Designing a minibinder against a Shewanella GNAT family N-acetyltransferase

The surface this binder covers is made mostly of loops, with the end of a helix and a little strand alongside. It belongs to a GNAT family N-acetyltransferase from Shewanella, and offers both greasy side chains and exposed backbone.

The target: MSTLTSTRLRLRPMDETDETLFMELFCSDNIMANIGASFGEDRAKRAFTKTLKVSRTEGSDTKCWTILLQHEPQALGIISFSALGKSLGADIGIMLSRHAQGKLIADEAVVLLAQHGFNSMGLAHIRAEFMAGNLATKRITRKLRFTEPQPLADKEGWQQCFLYPRLAN

The starting binder: DDDDDISDEELLYRLKFFAKAVERYAKKPSKDEIKETFDQMFSAKQKERLKKLLKKKYGKEEYKYLEKYLN

Folding the sequences together gives this model.
Amino acid sequence: MSTLTSTRLRLRPMDETDETLFMELFCSDNIMANIGASFGEDRAKRAFTKTLKVSRTEGSDTKCWTILLQHEPQALGIISFSALGKSLGADIGIMLSRHAQGKLIADEAVVLLAQHGFNSMGLAHIRAEFMAGNLATKRITRKLRFTEPQPLADKEGWQQCFLYPRLAN
Amino acid sequence: DDDDDISDEELLYRLKFFAKAVERYAKKPSKDEIKETFDQMFSAKQKERLKKLLKKKYGKEEYKYLEKYLN
């Protein structure tokens, strides 16, 4: 895994220094509101250790990057591909700390990781799956030209949409 | 309903990109993985559009490798 960069952001591979960030995200009822039940502290620590190991394992189904501003050490969130190796696509997911929200950071991070997925990882498509009430994700996916969200047949209250490679943007 | 919103050029580009992804896949993909991905990327209407595009445009060897995905 390599560090990805844009004008404002860098996405570096998740590492051991990200435990505090991971705890902040997964133990927060507010941040988890559109994902699921927040974790207790012990569960979150175990989940972090497992996630880090999986992300570092060659050929695994999950790869995680930490989102930062260029030249600043404070981690802003996590962006990931999951479901790798189950098809020629991947699922994209993002979680931002509260102080990073509302600044278009999610928009820029999704663009940067999606480009890497298409250009360097050989992905054919990228899927977003989210609760129907997740208005922030609906805004981002529409802005970035994912397909119109459609209900999941086997997961009531959830939607999915897809990003495909495009000719000359 | 939005299946018809993209141009013929864009639809063909997506098919070419799909074919490239199949070749670049880290391991040899199974027939099921290929079919699942293809069915996700192309609606039934889009598949029919592609069949017509390949017949009308050519003939050409550069597009022959794409025909196998439409059968």

Every structure here is computed, and every change in binding is a model's judgment of the interface rather than a measurement. The binder has 71 residues, so higher numbers belong to the target. Each mutant is built from, and compared with, the current lead, initially the starting binder.

1. Binder R14, in the first helix, rests against target Y164. Would R to P at position 14 raise or lower predicted binding? Lower it, sharply. No reliable bound arrangement emerges, probably because proline both removes the long side chain and disrupts the helix.

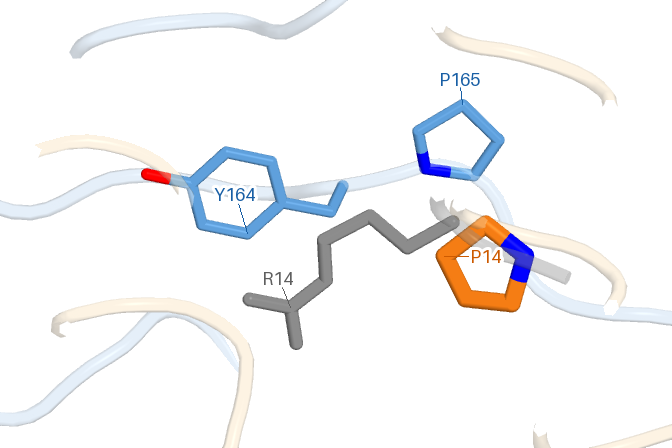
R to P at position 14 beside Y164 and P165, with the old side chain gray, the new one orange and target residues blue. Each close-up shows one of several predicted models, with close polar atoms joined by dashes; the description keeps to bonds found in a majority of the models.

2. Binder K20 has no consistent contact with the target. Does K to R at position 20 improve predicted affinity? No, it holds steady. Arginine keeps the charge and likewise finds no lasting partner, although binder P29 now meets target L88.

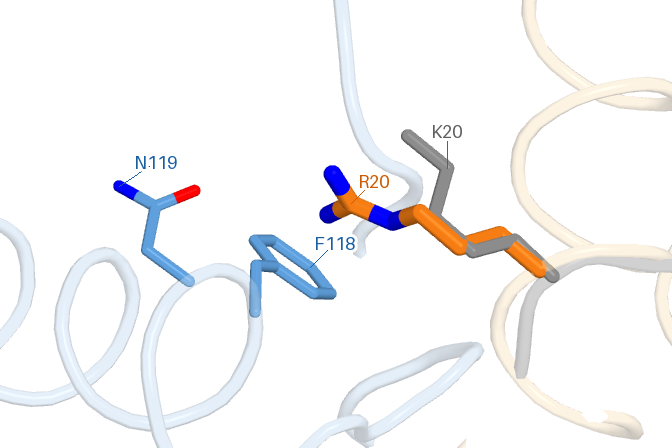
K to R at position 20, with target F118 and N119.

3. In the second helix, E33 grazes target G85, K86 and L88, while T37 lies against L88 and hydrogen-bonds to its backbone. Are E to Q at position 33 and T to L at position 37 favourable together? No, the prediction is strongly unfavourable. Q33 only brushes K86. L37 contacts L88 and H125 but lacks the hydrogen bond, and binder Y25 and Q40 lose bonds too. Leucine may crowd its neighbours, but either mutation could be responsible.

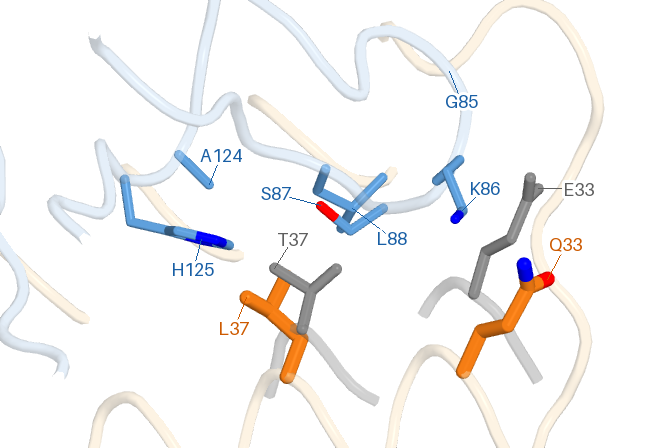
T to L at position 37 and E to Q at position 33, with target G85 through L88, A124 and H125.

4. Binder E9 skims target L167, and F17 sits on F118 and P165. With E to F at position 9 and F to L at position 17, is the mutant stronger or weaker? Much weaker, the model predicts, and it cannot place the binder with confidence. Leucine may fill the hydrophobic patch poorly, though the new ring at 9 could also be to blame.

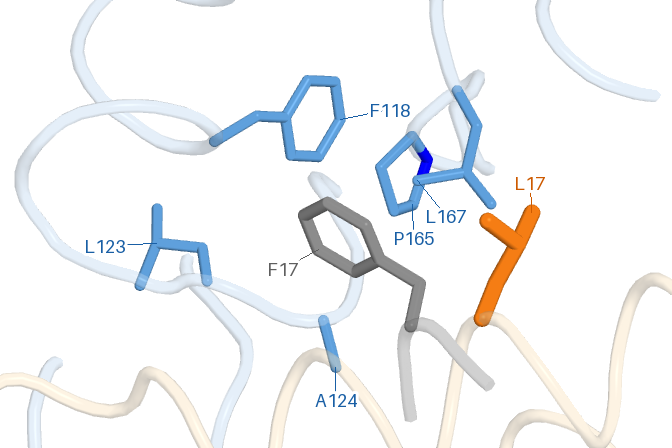
F to L at position 17, with target F118, L123, A124, P165 and L167.

5. D3, in the binder's opening loop, has no regular partner. Is it true that D to E at position 3 would impair recognition? No, predicted recognition improves. E3 reaches target T147, plausibly thanks to its extra carbon, and binder E9 settles against L167. This mutant becomes the current lead.

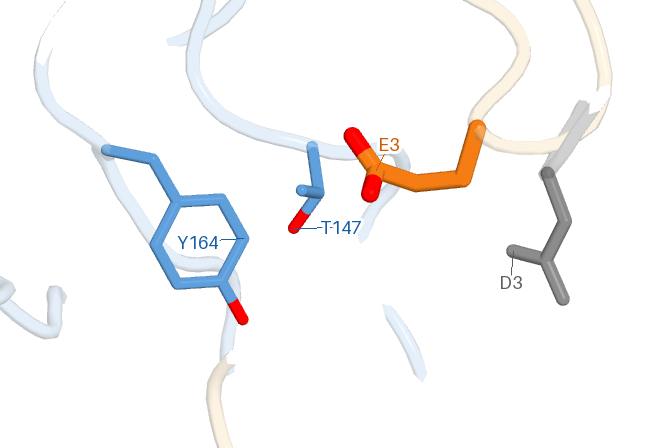
D to E at position 3, with target T147 and Y164.

6. Binder A21 nestles against target A124, and E36 lightly touches K86 and S87. How do A to N at position 21 and E to L at position 36 stack up against the current lead? Behind it in predicted binding. N21 contacts G122 instead, L36 leans on S87, and binder Q40 trades a hydrogen bond with Y164 for one with H125. Position 21 may need a small residue, but the mutations are not separated.

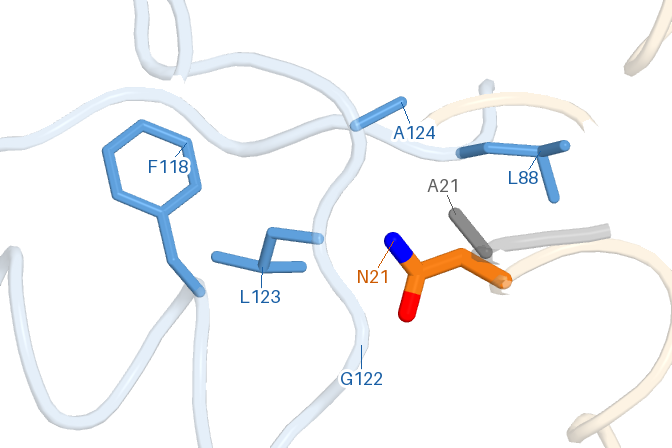
A to N at position 21, with target L88, F118, G122, L123 and A124.

7. Binder Q40 lies against target H125 and F162 and hydrogen-bonds to Y164. Would Q to F at position 40 raise or lower predicted binding? Lower it, by a lot. The ring keeps H125 and F162, but bonding to Y164 disappears, as does the bond from binder T37 to L88. Packing alone apparently cannot replace glutamine's polar grip.

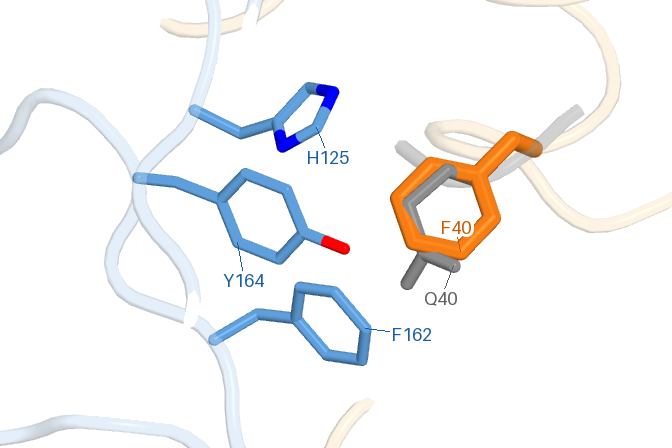
Q to F at position 40, with target H125, F162 and Y164.

8. T37 holds target L88 through packing and a hydrogen bond; binder E67 makes no lasting contact. Do T to V at position 37 and E to I at position 67 improve predicted affinity? No, it drops. V37 touches S87 and L88 but has no hydroxyl for bonding, and binder Q40 and M41 leave H125. I67 stays off the target, which does not clear it of a part in the loss.

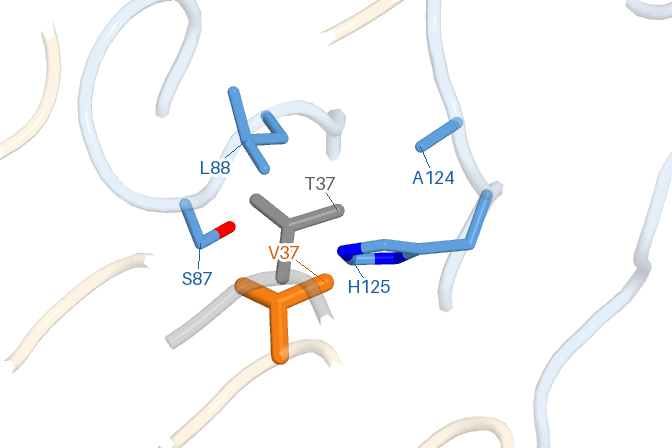
T to V at position 37, with target S87, L88, A124 and H125.

9. Binder M41 fits against target A124, H125 and Y164. Is M to L at position 41 favourable? No, it is predicted to be very unfavourable, with no dependable placement of the binder. Both residues are hydrophobic, so shape probably matters: branched leucine may not fit where slender methionine does.

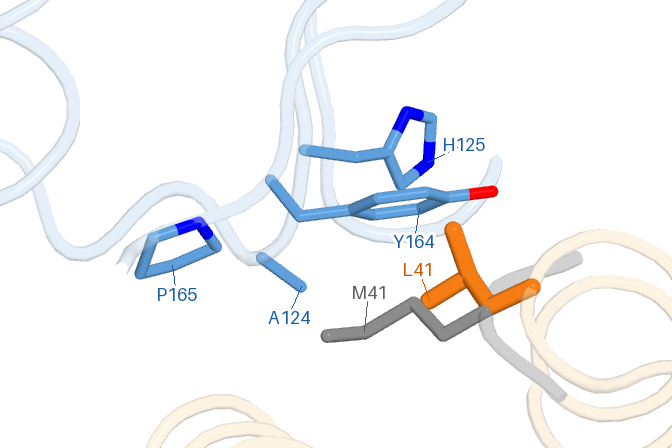
M to L at position 41, with target A124, H125, Y164 and P165.

10. Return to R14 and its contact with target Y164. Does R to F at position 14 make a stronger or weaker binder? Far weaker, by prediction, and the binder's placement becomes uncertain. Phenylalanine tolerates a helix much better than proline, so the two results suggest that arginine's own reach or charge matters.

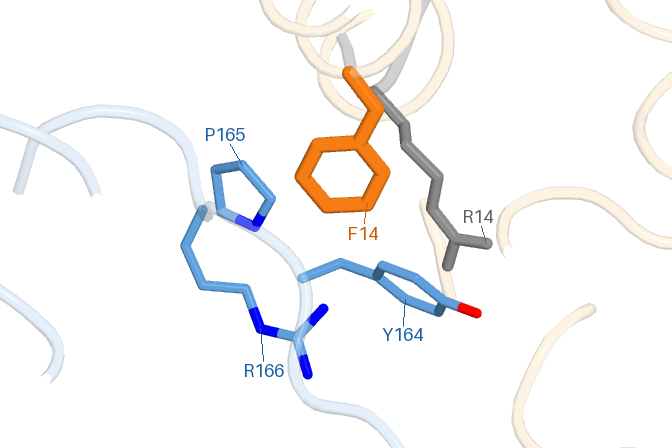
R to F at position 14, with target Y164, P165 and R166.

11. A26, in a binder loop, has no steady partner, and T37 still bonds to target L88. Is it true that A to G at position 26 with T to V at position 37 would impair recognition? No, predicted recognition improves. G26 grazes L88, V37 meets S87 and L88, and binder R24 now lies against M121, hydrogen-bonding to the backbone of S120 and M121. Some contacts go, including E3 with T147. Given mutant 8, valine is no guarantee; glycine may let the loop resettle, but is never tried alone. Both mutations join the current lead.

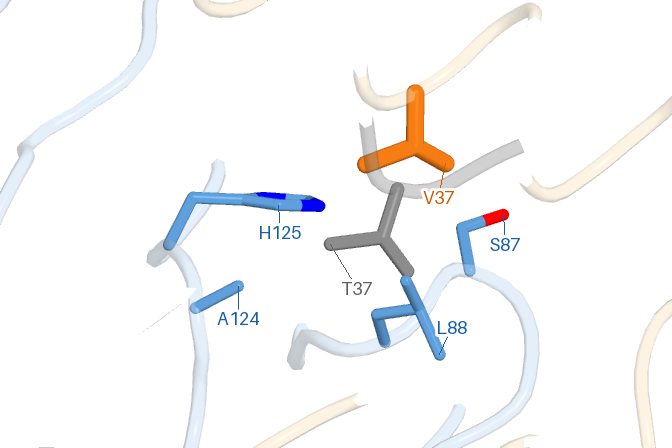
T to V at position 37, with target S87, L88, A124 and H125.

12. Neither D2 nor K56 of the binder regularly touches the target. How do D to E at position 2 and K to T at position 56 compare with the current lead? They fall behind in predicted binding. Neither new residue finds a partner, while binder R24 loses its bond to M121 and I34 leaves L88. The contacts do not explain these distant effects.

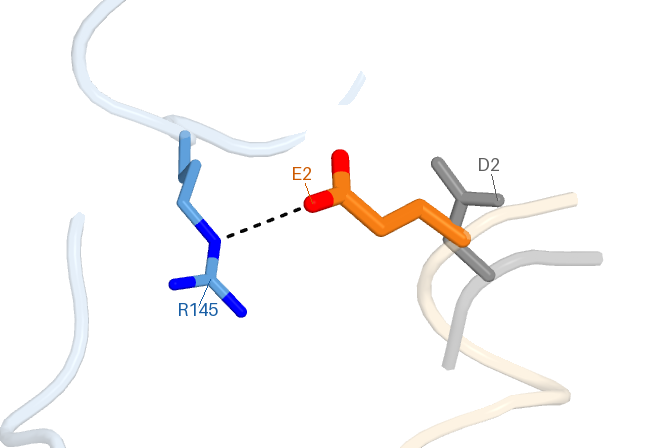
D to E at position 2, with target R145.

13. D2 is free of the target, while Q40 touches F162 and bonds to Y164. Would D to E at position 2 with Q to M at position 40 raise or lower predicted binding? Lower it. E2 remains unpartnered, and M40 contacts H125 and F162 without bonding to Y164. That echoes phenylalanine at 40, although the mutation at 2 may contribute.

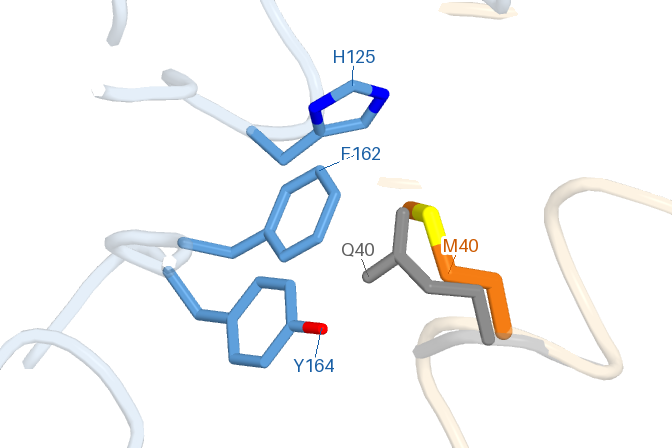
Q to M at position 40, with target H125, F162 and Y164.

14. Binder K20 now brushes target F118 and G122, and Y63 has no stable contact. Do K to R at position 20 and Y to L at position 63 improve predicted affinity? No, it stays about level. R20 hydrogen-bonds to the F118 backbone, and L63 stays off the target. An exposed bond may gain little over bonding to water.

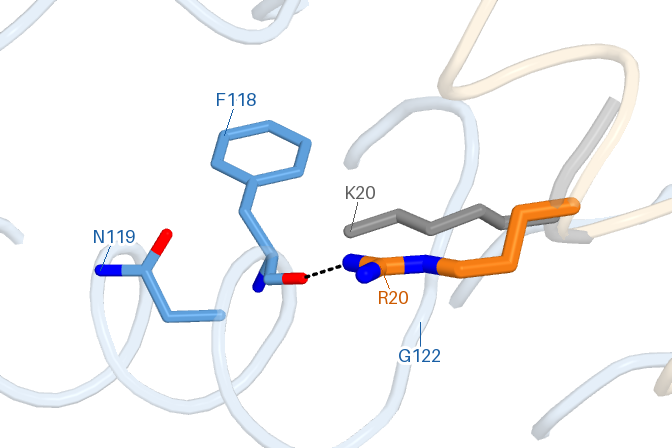
K to R at position 20, with target F118, N119 and G122.

15. With D2 unpartnered and K20 just grazing the target, are D to E at position 2 and K to R at position 20 favourable together? They are predicted to be neutral. Neither holds a contact, so arginine's bond to F118 appears unreliable.

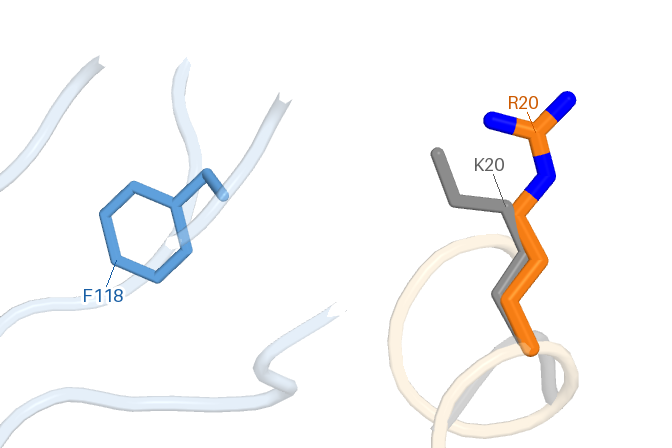
K to R at position 20, with target F118.

16. F17 covers target F118 and P165. Is the mutant with F to M at position 17 stronger or weaker? Neither; it is predicted to be about on par. Methionine keeps both contacts, although binder Q40 loses a bond to Y164. A flexible hydrophobic chain can apparently stand in for the ring.

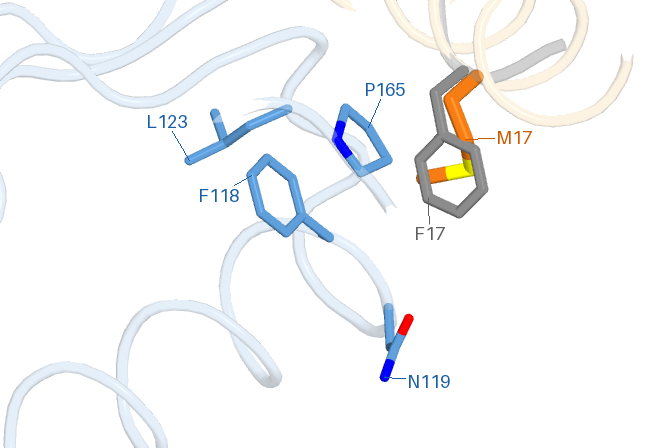
F to M at position 17, with target F118, N119, L123 and P165.

17. Take the unpartnered D2 by itself. Is it true that D to E at position 2 would impair recognition? True, according to the prediction. E2 forms a salt bridge with target R145, but binder R24 loses its hold on S120 and M121. That may be a poor trade, though the bridge is absent from the other mutants carrying E2, and mutant 15 shows no net loss.

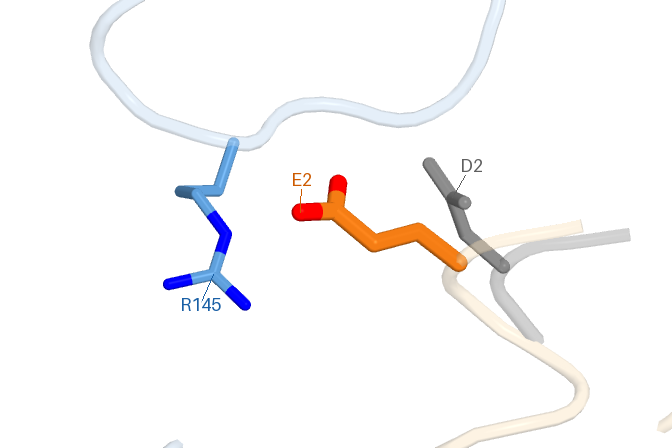
D to E at position 2, with target R145.

18. Consider F17 on target F118 and P165 again. How does F to Y at position 17 stack up against the current lead? Behind it in predicted binding. Tyrosine keeps both contacts and hydrogen-bonds to the backbone of F118 and L123, but binder R24 loses M121 and F18 loses L88. Accommodating the hydroxyl may nudge the helix out of place.

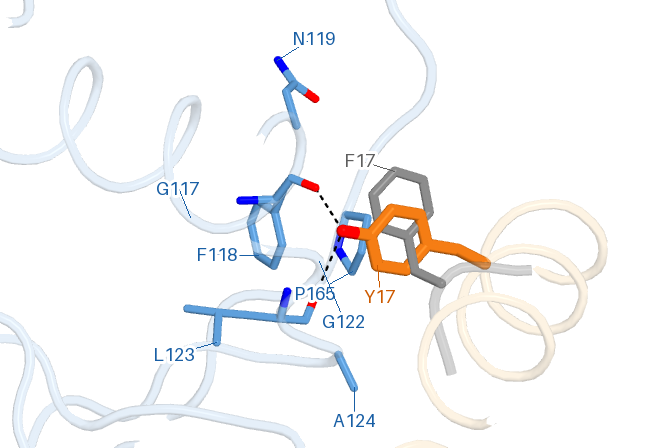
F to Y at position 17, with target G117 through N119, G122 through A124, and P165.

19. A21 sits against target A124, while R24 bonds to the backbone of S120 and M121. Would A to L at position 21 with R to V at position 24 raise or lower predicted binding? Lower it, greatly. The binder shifts, L21 presses on G122 and A124, and V24 loses touch with the target. Crowding at 21 and lost bonds at 24 are both plausible causes.

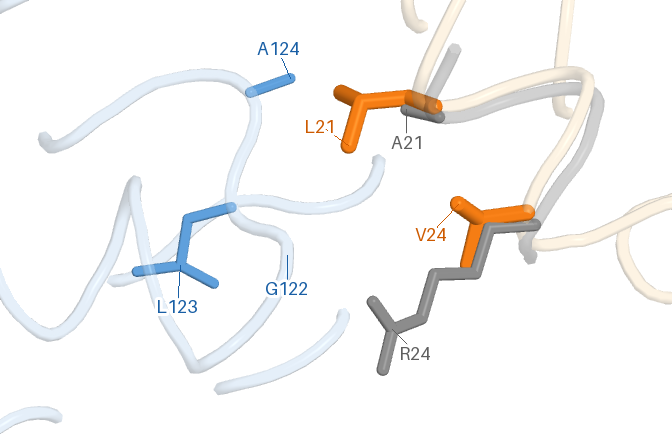
A to L at position 21 and R to V at position 24, with target G122, L123 and A124 and the earlier binder overlaid on the mutant's pose.

The best design is mutant 11, which carries D to E at position 3, A to G at position 26 and T to V at position 37. Its modelled interface is confident, and its predicted binding is far better than the starting binder's.

Its sequence: DDEDDISDEELLYRLKFFAKAVERYGKKPSKDEIKEVFDQMFSAKQKERLKKLLKKKYGKEEYKYLEKYLN

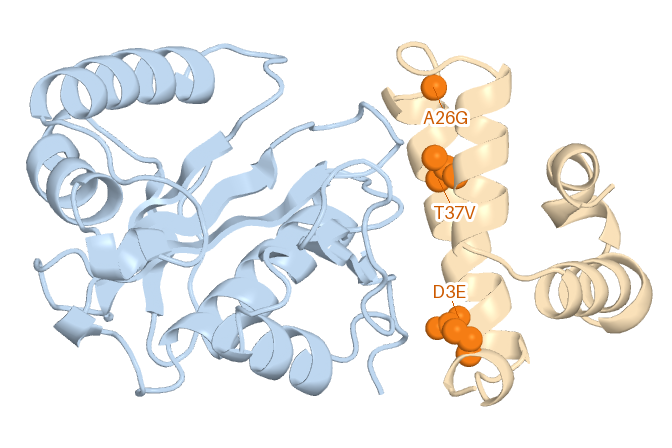
The final complex, with the target pale blue, the binder pale orange and side chains that differ from the start as orange spheres.

What does this target want? The predictions favor a first helix that lays E9, E10 and Y13 along the target's P165 to L167 stretch, with arginine at 14 against Y164 and phenylalanine or methionine at 17 over F118 and P165. They favor R24 and Y25 gripping the backbone around target M121 and, less certainly, a small alanine at 21. In the second helix, they favor glutamine at 40 bonding to Y164 and unbranched methionine at 41. Binder F18, P29, I34 and V37 gather around target L88, with valine favored in company with glycine at 26. Glutamate is preferred at 3, though its contact does not persist.

The predictions argue against proline or phenylalanine at 14, tyrosine at 17, hydrophobic replacements at 40, leucine at 41 and, usually, glutamate at 2. A new hydrogen bond or salt bridge is no assurance of better predicted binding, especially when established contacts are lost along the way.